Designing a nanobody against CutA

The target is the divalent-cation tolerance protein CutA from core chlorophytes: MATAAAAAGSSGGGATDTGILVVYVTAPSADVAGSLAAALVDRQLAACVNILPGVTSVYSWKGKVEKDSEVLMMIKTQAHLLERLTAQVKALHPYDEPEVIALPVVGGSASYMAWLRDSTAAADRE

The starting binder is a nanobody of 122 residues: QVQLQESGGGLVQAGGSLRLSCAASGTLSGVFRSGWYRQAPGKERELVAGILDNGVLYYADSVKGRFTISRDNAKNTVYLQMNSLKPEDTAVYYCAVKMPSELNLTEYIEYWGQGTQVTVSS

Co-folded model of the target and the binder:
């Protein structure tokens, strides 16, 4: 009788809770973003940070439309680290109220997601 | 319990220079950020210049190329060299330091000086 190998760790596929987030943070320059990214990765609060240049931020402030040139940090981490990650960004960021927002990752390559979890494993210890 | 004392403010003509000093009562090693803020009458306080965690420098757009921040860890002092001053730079300037919390969290404690007045006349 041939048994279909029920491979443990067959994850990914439809839109499910992976326990992984993409967190967006804006920064005033690539140097500032690099400093934040290094701190987050070194402390294992993030597995990876992409720094995207060429962002124009448009928003209303005190009744006026403002435009700023910034960079965008795309941060990959586990969902349970979000509170600690947010606190660390606020501690290190030059802005008093930095933009920190998260999106759920609904799936991806299993090997990358496993690497992501391993890369943040030390932060799981209390 | 770090105390910060600013000095070096005063009245200066437009185009002139001032150097602000911020002496700390304790070590500035290991701080998350040391920097200078300013608050003009009727305006919100803004970060003007900072030395971030790994020594990366930040400057507000309004002061880039005119102001230089530095820190002397042996003297526990942060400096702000202000050149080519404009009337718009008139404000109370505050030294501030963010330090890691001793509670072993990703939290911080923020210390502030009393402020020093900078007035730039036209």
């Amino acid at each position: 009788m041939a048994t279909a190998a029920a491979a443990a760790g067959s994850s990914g596929g439809g839109a499910t809770d992976t326990g992984i987030l993409v967190v967006y943070v804006t920064a005033p320059s690539a140097d500032v973003a690099g400093s934040l990214a290094a701190a987050l990765v070194d402390r294992q609060l993030a597995a990876c940070v992409n720094i995207l240049p060429g962002v124009t931020s448009v928003y209303s402030w005190k009744g006026k439309v403002e435009k700023d040139s910034e960079v965008l940090m795309m941060i990959k981490t586990q969902a349970h680290l979000l509170e600690r990650l947010t606190a660390q960004v606020k501690a290190l960021h030059p802005y008093d109220e930095p933009e920190v927002i998260a999106l759920p990752v609904v799936g991806g390559s299993a090997s990358y997601m496993a690497w992501l979890r391993d890369s943040t494993a030390a932060a799981d210890r209390e | 319990q770090v105390q910060l004392q600013e000095s070096g403010g005063g009245l200066v003509q437009a185009g002139g220079s001032l150097r602000l000093s911020c002496a700390a009562s304790g070590t500035l090693s290991g701080v998350f950020r040391s920097g200078w803020y300013r608050q003009a009458p009727g305006k919100e306080r803004e970060l003007v210049a900072g030395i971030l965690d790994n020594g990366v420098l930040y400057y507000a757009d309004s002061v880039k190329g005119r102001f230089t921040i530095s820190r002397d860890n042996a003297k526990n002092t942060v400096y702000l060299q202000m050149n080519s001053l404009k009337p718009e730079d008139t404000a109370v300037y505050y030294c501030a330091v963010k330090m890691p919390s001793e509670l072993n969290l990703t939290e911080y404690i923020e210390y502030w000086g009393q402020g020093t007045q900078v007035t730039v006349s036209s």

The site spans helical target residues D31, V32, S35, L36, R43, E83, R84, A87, Q88, K90, A91 and L92, along with P28 and H93 to D96 in loops. Nanobody numbering is sequential along the chain, and CDR1, CDR2 and CDR3 are its binding loops. All structures and shifts in binding described here are computed, and none is measured. Each design is made from the current lead and compared with it. The first lead is the starting nanobody, which has no reliably modelled position on the target.

1. What happens when F32E replaces an aromatic ring in CDR1 with an acid? Result: the predicted effect is negative. Neither version docks convincingly, so contacts cannot explain the decline, and the change is dropped.

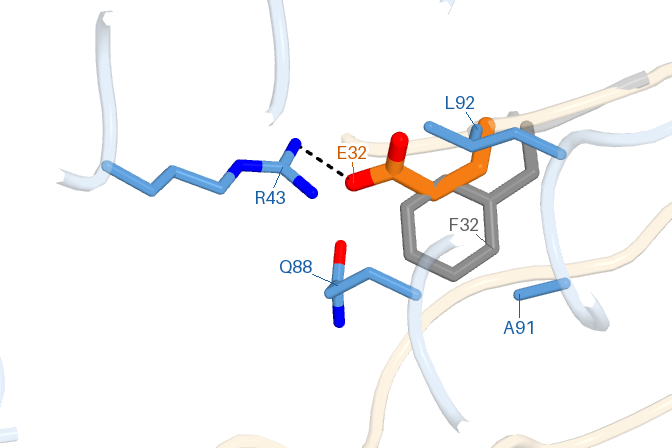
Binder change F32E near target R43, Q88, A91 and L92, with the old side chain in gray, the new one in orange and target residues in blue. These views use one predicted model apiece and draw its polar contacts as dashes; the text goes by what most predictions agree on, which may be fewer bonds.

2. How does R33S/V56I/T106D fare, with a change in each loop? Result: it has a negative predicted effect. The design removes a positive charge, enlarges a hydrophobic side chain and adds an acid. Its placement stays uncertain, no single change can be blamed, and the start remains the lead.

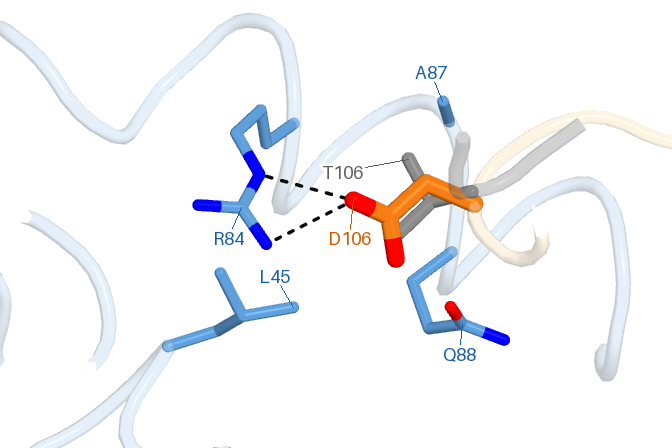
Binder change T106D with target L45, R84, A87 and Q88.

3. What about L52Y/T106F/Y108T, which adds rings in CDR2 and CDR3 and removes another from CDR3? Result: the predicted effect on binding is negative. Again there is no dependable interface from which to read a cause, and none of the changes is kept.

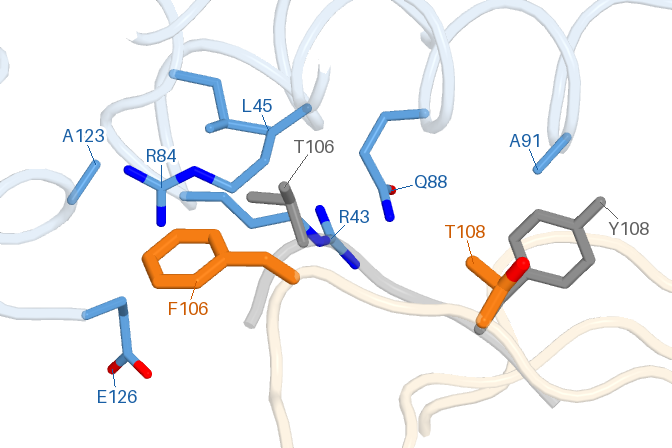
Binder changes T106F/Y108T with target R43, L45, R84, Q88, A91, A123 and E126, the old binder overlaid on the new pose.

4. What does Y108V do on its own in CDR3? Result: the predicted effect is positive, and this design becomes the lead. The nanobody now takes up a defined position, with V108 resting against target A87, K90 and A91. Alanines leave a helix surface close to its backbone, which plausibly suits a compact hydrophobic group better than a bulky tyrosine. Threonine is similar in size to valine, but it is more polar and was tried only alongside other changes.

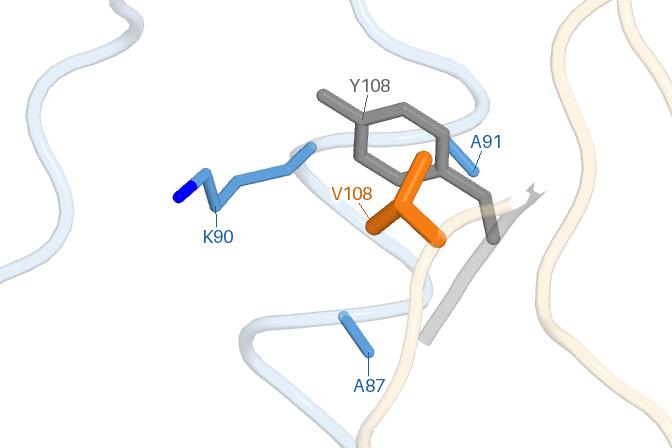
Binder change Y108V with target A87, K90 and A91, the old binder overlaid on the new pose.

5. What follows when F32N/V56Q puts polar amides into CDR1 and CDR2? Result: the predicted effect is strongly negative, and the lead stands. In the lead, binder F32 only grazes target L92, while V56 sits against target D31, V32 and S35. The variant has no clear docking position. Losing the valine's snug nonpolar fit is a possible cause, though F32N may contribute.

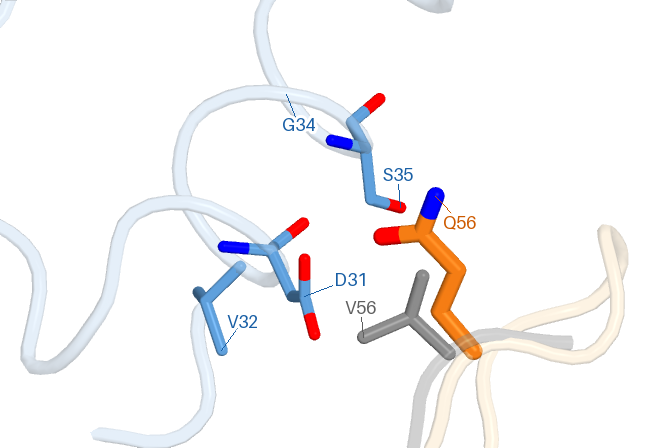
Binder change V56Q with target D31, V32, G34 and S35, the variant overlaid on the earlier design's pose.

6. How does the lead respond to F32E in CDR1 with K98R/T106S in CDR3? Result: with a large negative predicted effect, so all three are discarded. Binder K98 had touched target A91 and formed a salt bridge with D96, while T106 lay against E83. Arginine keeps the charge and serine removes only a methyl group, yet the modelled interface becomes unreliable. Which change is responsible cannot be told from this design.

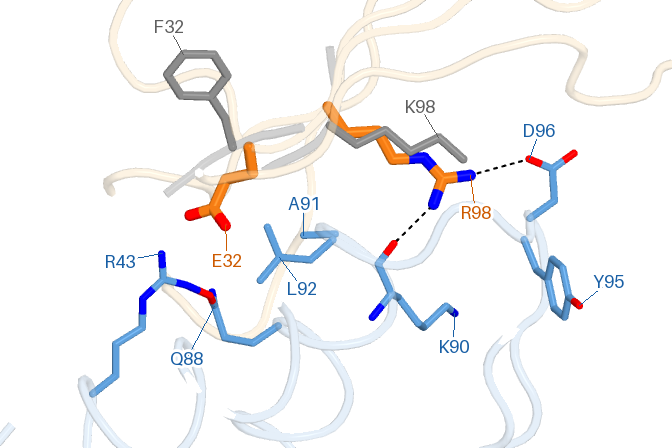
Binder changes K98R/F32E with target R43, Q88, K90, A91, L92, Y95 and D96.

7. What comes of N54A/E107Q, which trims a CDR2 amide and neutralizes a CDR3 acid? Result: the predicted effect is neutral, and the lead is retained. Binder N54 had packed against and hydrogen-bonded to target S35, whereas alanine makes no lasting contact. Nearby, binder D53 now bonds to S35 through a backbone contact, and L52 shifts from S35 to target P94, which may compensate. Position 107 just brushes target A87 in either form. Neither original side chain appears essential.

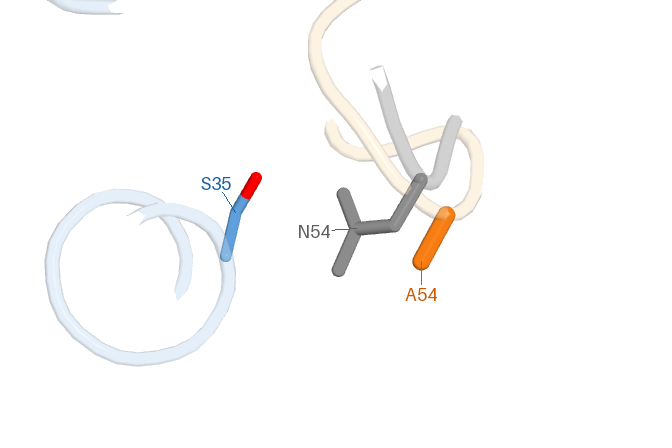
Binder change N54A with target S35.

8. What if R33N/N54D shortens a basic CDR1 residue and makes position 54 acidic? Result: here the predicted effect is negative, and the pair is set aside. Binder R33 had lain against target L92 and H93 and hydrogen-bonded to the backbone of H93 and P94. The shorter asparagine bonds only to the backbone of L92. D54 keeps the hydrogen bond to target S35 but not the packing, and binder L52 and D53 lose contacts with that serine too. Both loops seem to give up some grip.

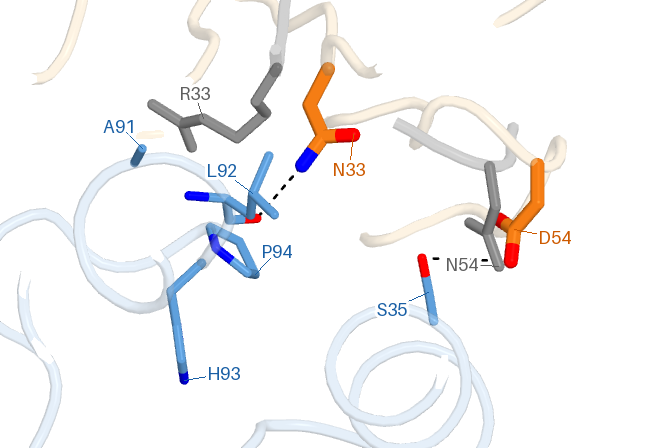
Binder changes R33N/N54D with target S35, A91, L92, H93 and P94.

9. And N54D by itself? Result: the predicted effect is sharply negative, leaving the lead as it is. The contact with target S35 gives way to an uncertain placement of the whole nanobody. Since alanine was tolerated in design 7, the added charge is a likelier cause than the missing amide, perhaps because binder D53 and target D31 already make the region acidic. The contacts do not explain why the decline was milder alongside R33N.

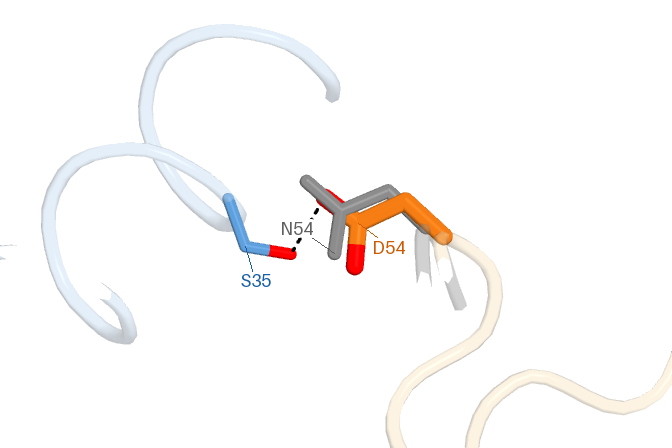
Binder change N54D with target S35.

10. Where does F32E/R33Q in CDR1, joined by P100L in CDR3, take the design? Result: the predicted effect is positive, making this the current lead. Where phenylalanine hardly met the target, E32 forms a salt bridge with R43, hydrogen-bonds to Q88 and packs against A91 and L92. Q33 gives up arginine's packing but bonds to the backbone of target L92 and H93. L100 covers target Q88 and A91, as proline did, and also reaches A87. Binder D53 gains a salt bridge with R43, while binder V31 leaves target L92, and binder L52 and D53 loosen from S35. The three changes share the credit. F32E also appeared in designs 1 and 6, so its value probably depends on the surrounding sequence.

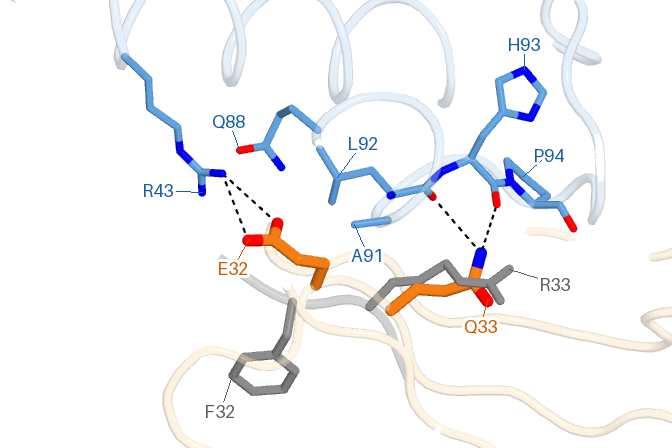
Binder changes R33Q/F32E with target R43, Q88, A91, L92, H93 and P94.

11. What is the effect of N54S in CDR2 together with K98R in CDR3? Result: a positive predicted effect, and both changes are carried forward. S54 preserves the hydrogen bond to target S35 with a smaller, uncharged side chain. In the preceding lead, K98 only packed against target A91. R98 keeps that contact, forms a salt bridge with D96 and hydrogen-bonds to the backbone of K90 and H93. Arginine's broad, hydrogen-rich tip suits the exposed carbonyls at a helix end, although its contribution is not isolated and it did not rescue design 6. There are apparent costs: binder D53 loses its contacts with target R43 and L92, and binder E110 comes close to the similarly charged target D96.

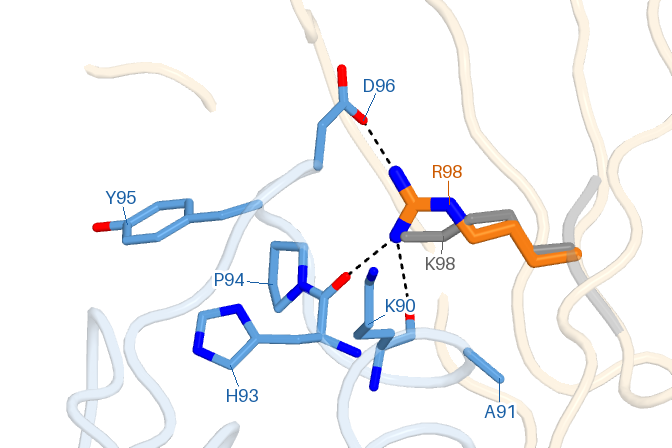
Binder change K98R with target K90, A91, H93, P94, Y95 and D96.

12. How does E32L/L100A/T106S do, with a hydrophobic residue in CDR1 and two smaller ones in CDR3? Result: its predicted effect is strongly negative, and it is not adopted. No dependable complex emerges. Leucine cannot reproduce the polar bonds from E32 to target R43 and Q88. Alanine offers less surface to target A87, Q88 and A91, and serine lacks the methyl of T106, a residue that had rested on target E83 and R84. Any of these losses could matter.

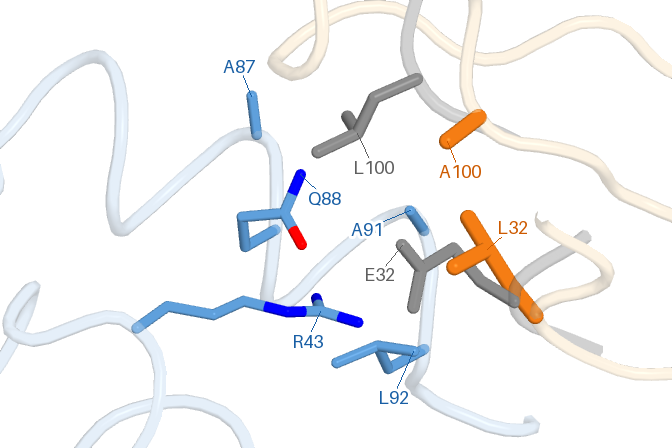
Binder changes E32L/L100A with target R43, A87, Q88, A91 and L92.

13. What about Y58L in CDR2 with R98M/L105Y in CDR3? Result: the predicted effect is negative by a wide margin, so the lead holds. Binder Y58 had packed against target P28 and P94, a favorable pairing of an aromatic ring with prolines. Methionine has length but cannot supply arginine's salt bridge to target D96 or its backbone hydrogen bonds. L105 only skimmed target R84 and A87. The variant's docking is unresolved, and the changes cannot be separated.

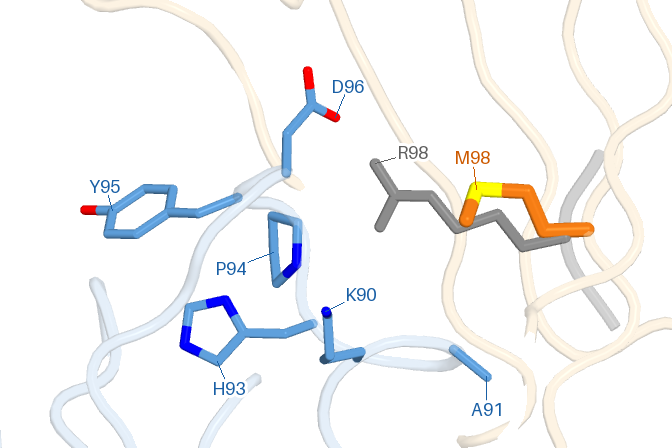
Binder change R98M with target K90, A91, H93, P94, Y95 and D96, the variant overlaid on the earlier design's pose.

14. What does S54D/T106S bring to CDR2 and CDR3? Result: a large negative predicted effect, and neither change stays. With no trustworthy placement, the bond from S54 to target S35 and the packing of T106 on E83 and R84 are no longer supported. Aspartate at 54 was already unfavorable alone and may be enough to explain this. T106S has accompanied steep declines in designs 6 and 12 as well, but is never tested alone.

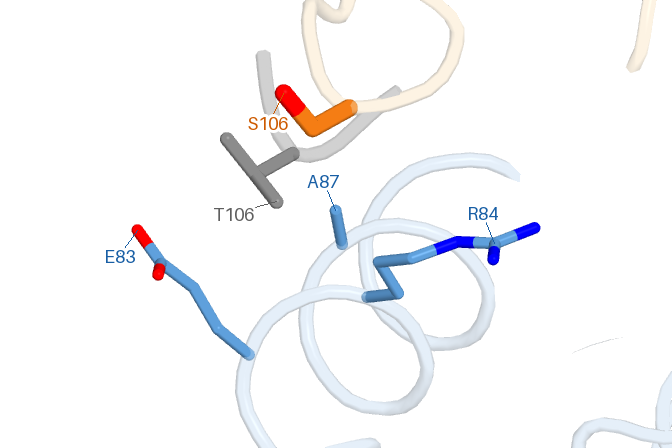
Binder change T106S with target E83, R84 and A87, the variant overlaid on the earlier design's pose.

15. How does L52I in CDR2 combine with R98W/E107H in CDR3? Result: the predicted effect is heavily negative, and the lead is unchanged. The variant finds no convincing position. Binder L52 had only light contact with target S35, L36 and L92, as did E107 with A87. That makes R98W the main suspect, though an unproven one, since a bulky neutral ring cannot pair with target D96 as arginine does.

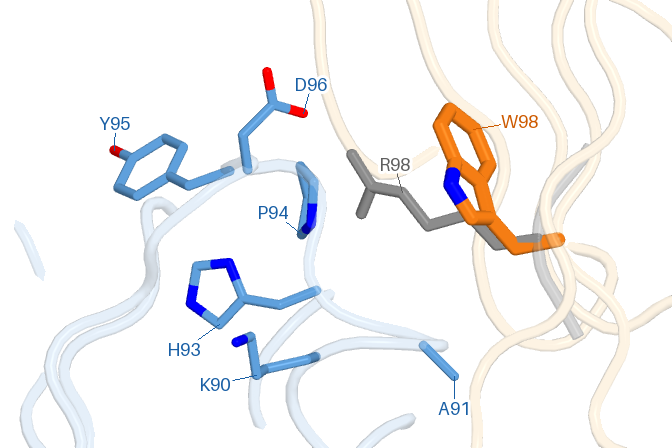
Binder change R98W with target K90, A91, H93, P94, Y95 and D96, the variant overlaid on the earlier design's pose.

The best overall is design 11, which carries F32E/R33Q/N54S/K98R/P100L/Y108V. Its predicted binding is far better than that of the start, with moderate confidence in the modelled interface.

Its sequence is: QVQLQESGGGLVQAGGSLRLSCAASGTLSGVEQSGWYRQAPGKERELVAGILDSGVLYYADSVKGRFTISRDNAKNTVYLQMNSLKPEDTAVYYCAVRMLSELNLTEVIEYWGQGTQVTVSS

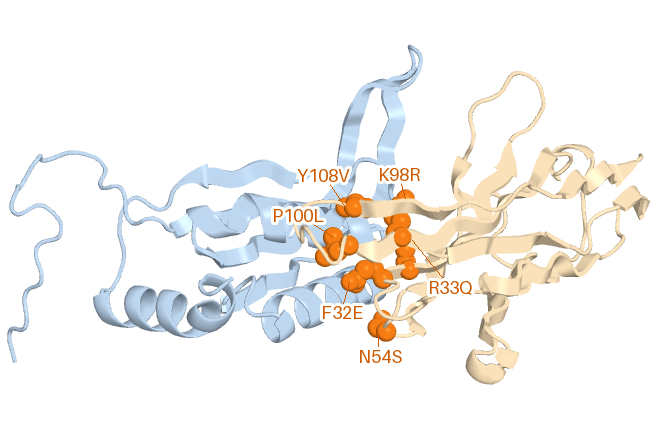
The whole final complex, with the target in pale blue, the binder in pale orange and side chains that differ from the start as orange spheres.

So what does this target want from a binder? The predictions favor nonpolar, non-aromatic side chains over target A87 and A91: valine at binder position 108, the only gain traced to a single change, and leucine at 100. Around that patch they favor, in combination, glutamate at 32 for target R43 and Q88, glutamine at 33 for the backbone of A91 to H93, and arginine at 98 for D96 and the backbone of K90 and H93. Position 54, beside target S35, is best kept small and uncharged.

The favored design also retains binder V56 against target D31, V32 and S35, Y58 against P28 and P94, framework L47 against P94, and T106 against E83 and R84. The predictions argue most clearly against aspartate at 54 and tyrosine at 108. More tentatively, because these changes came only in groups, they discourage removing the positive charge at 98, making 56 polar, or replacing Y58 or T106.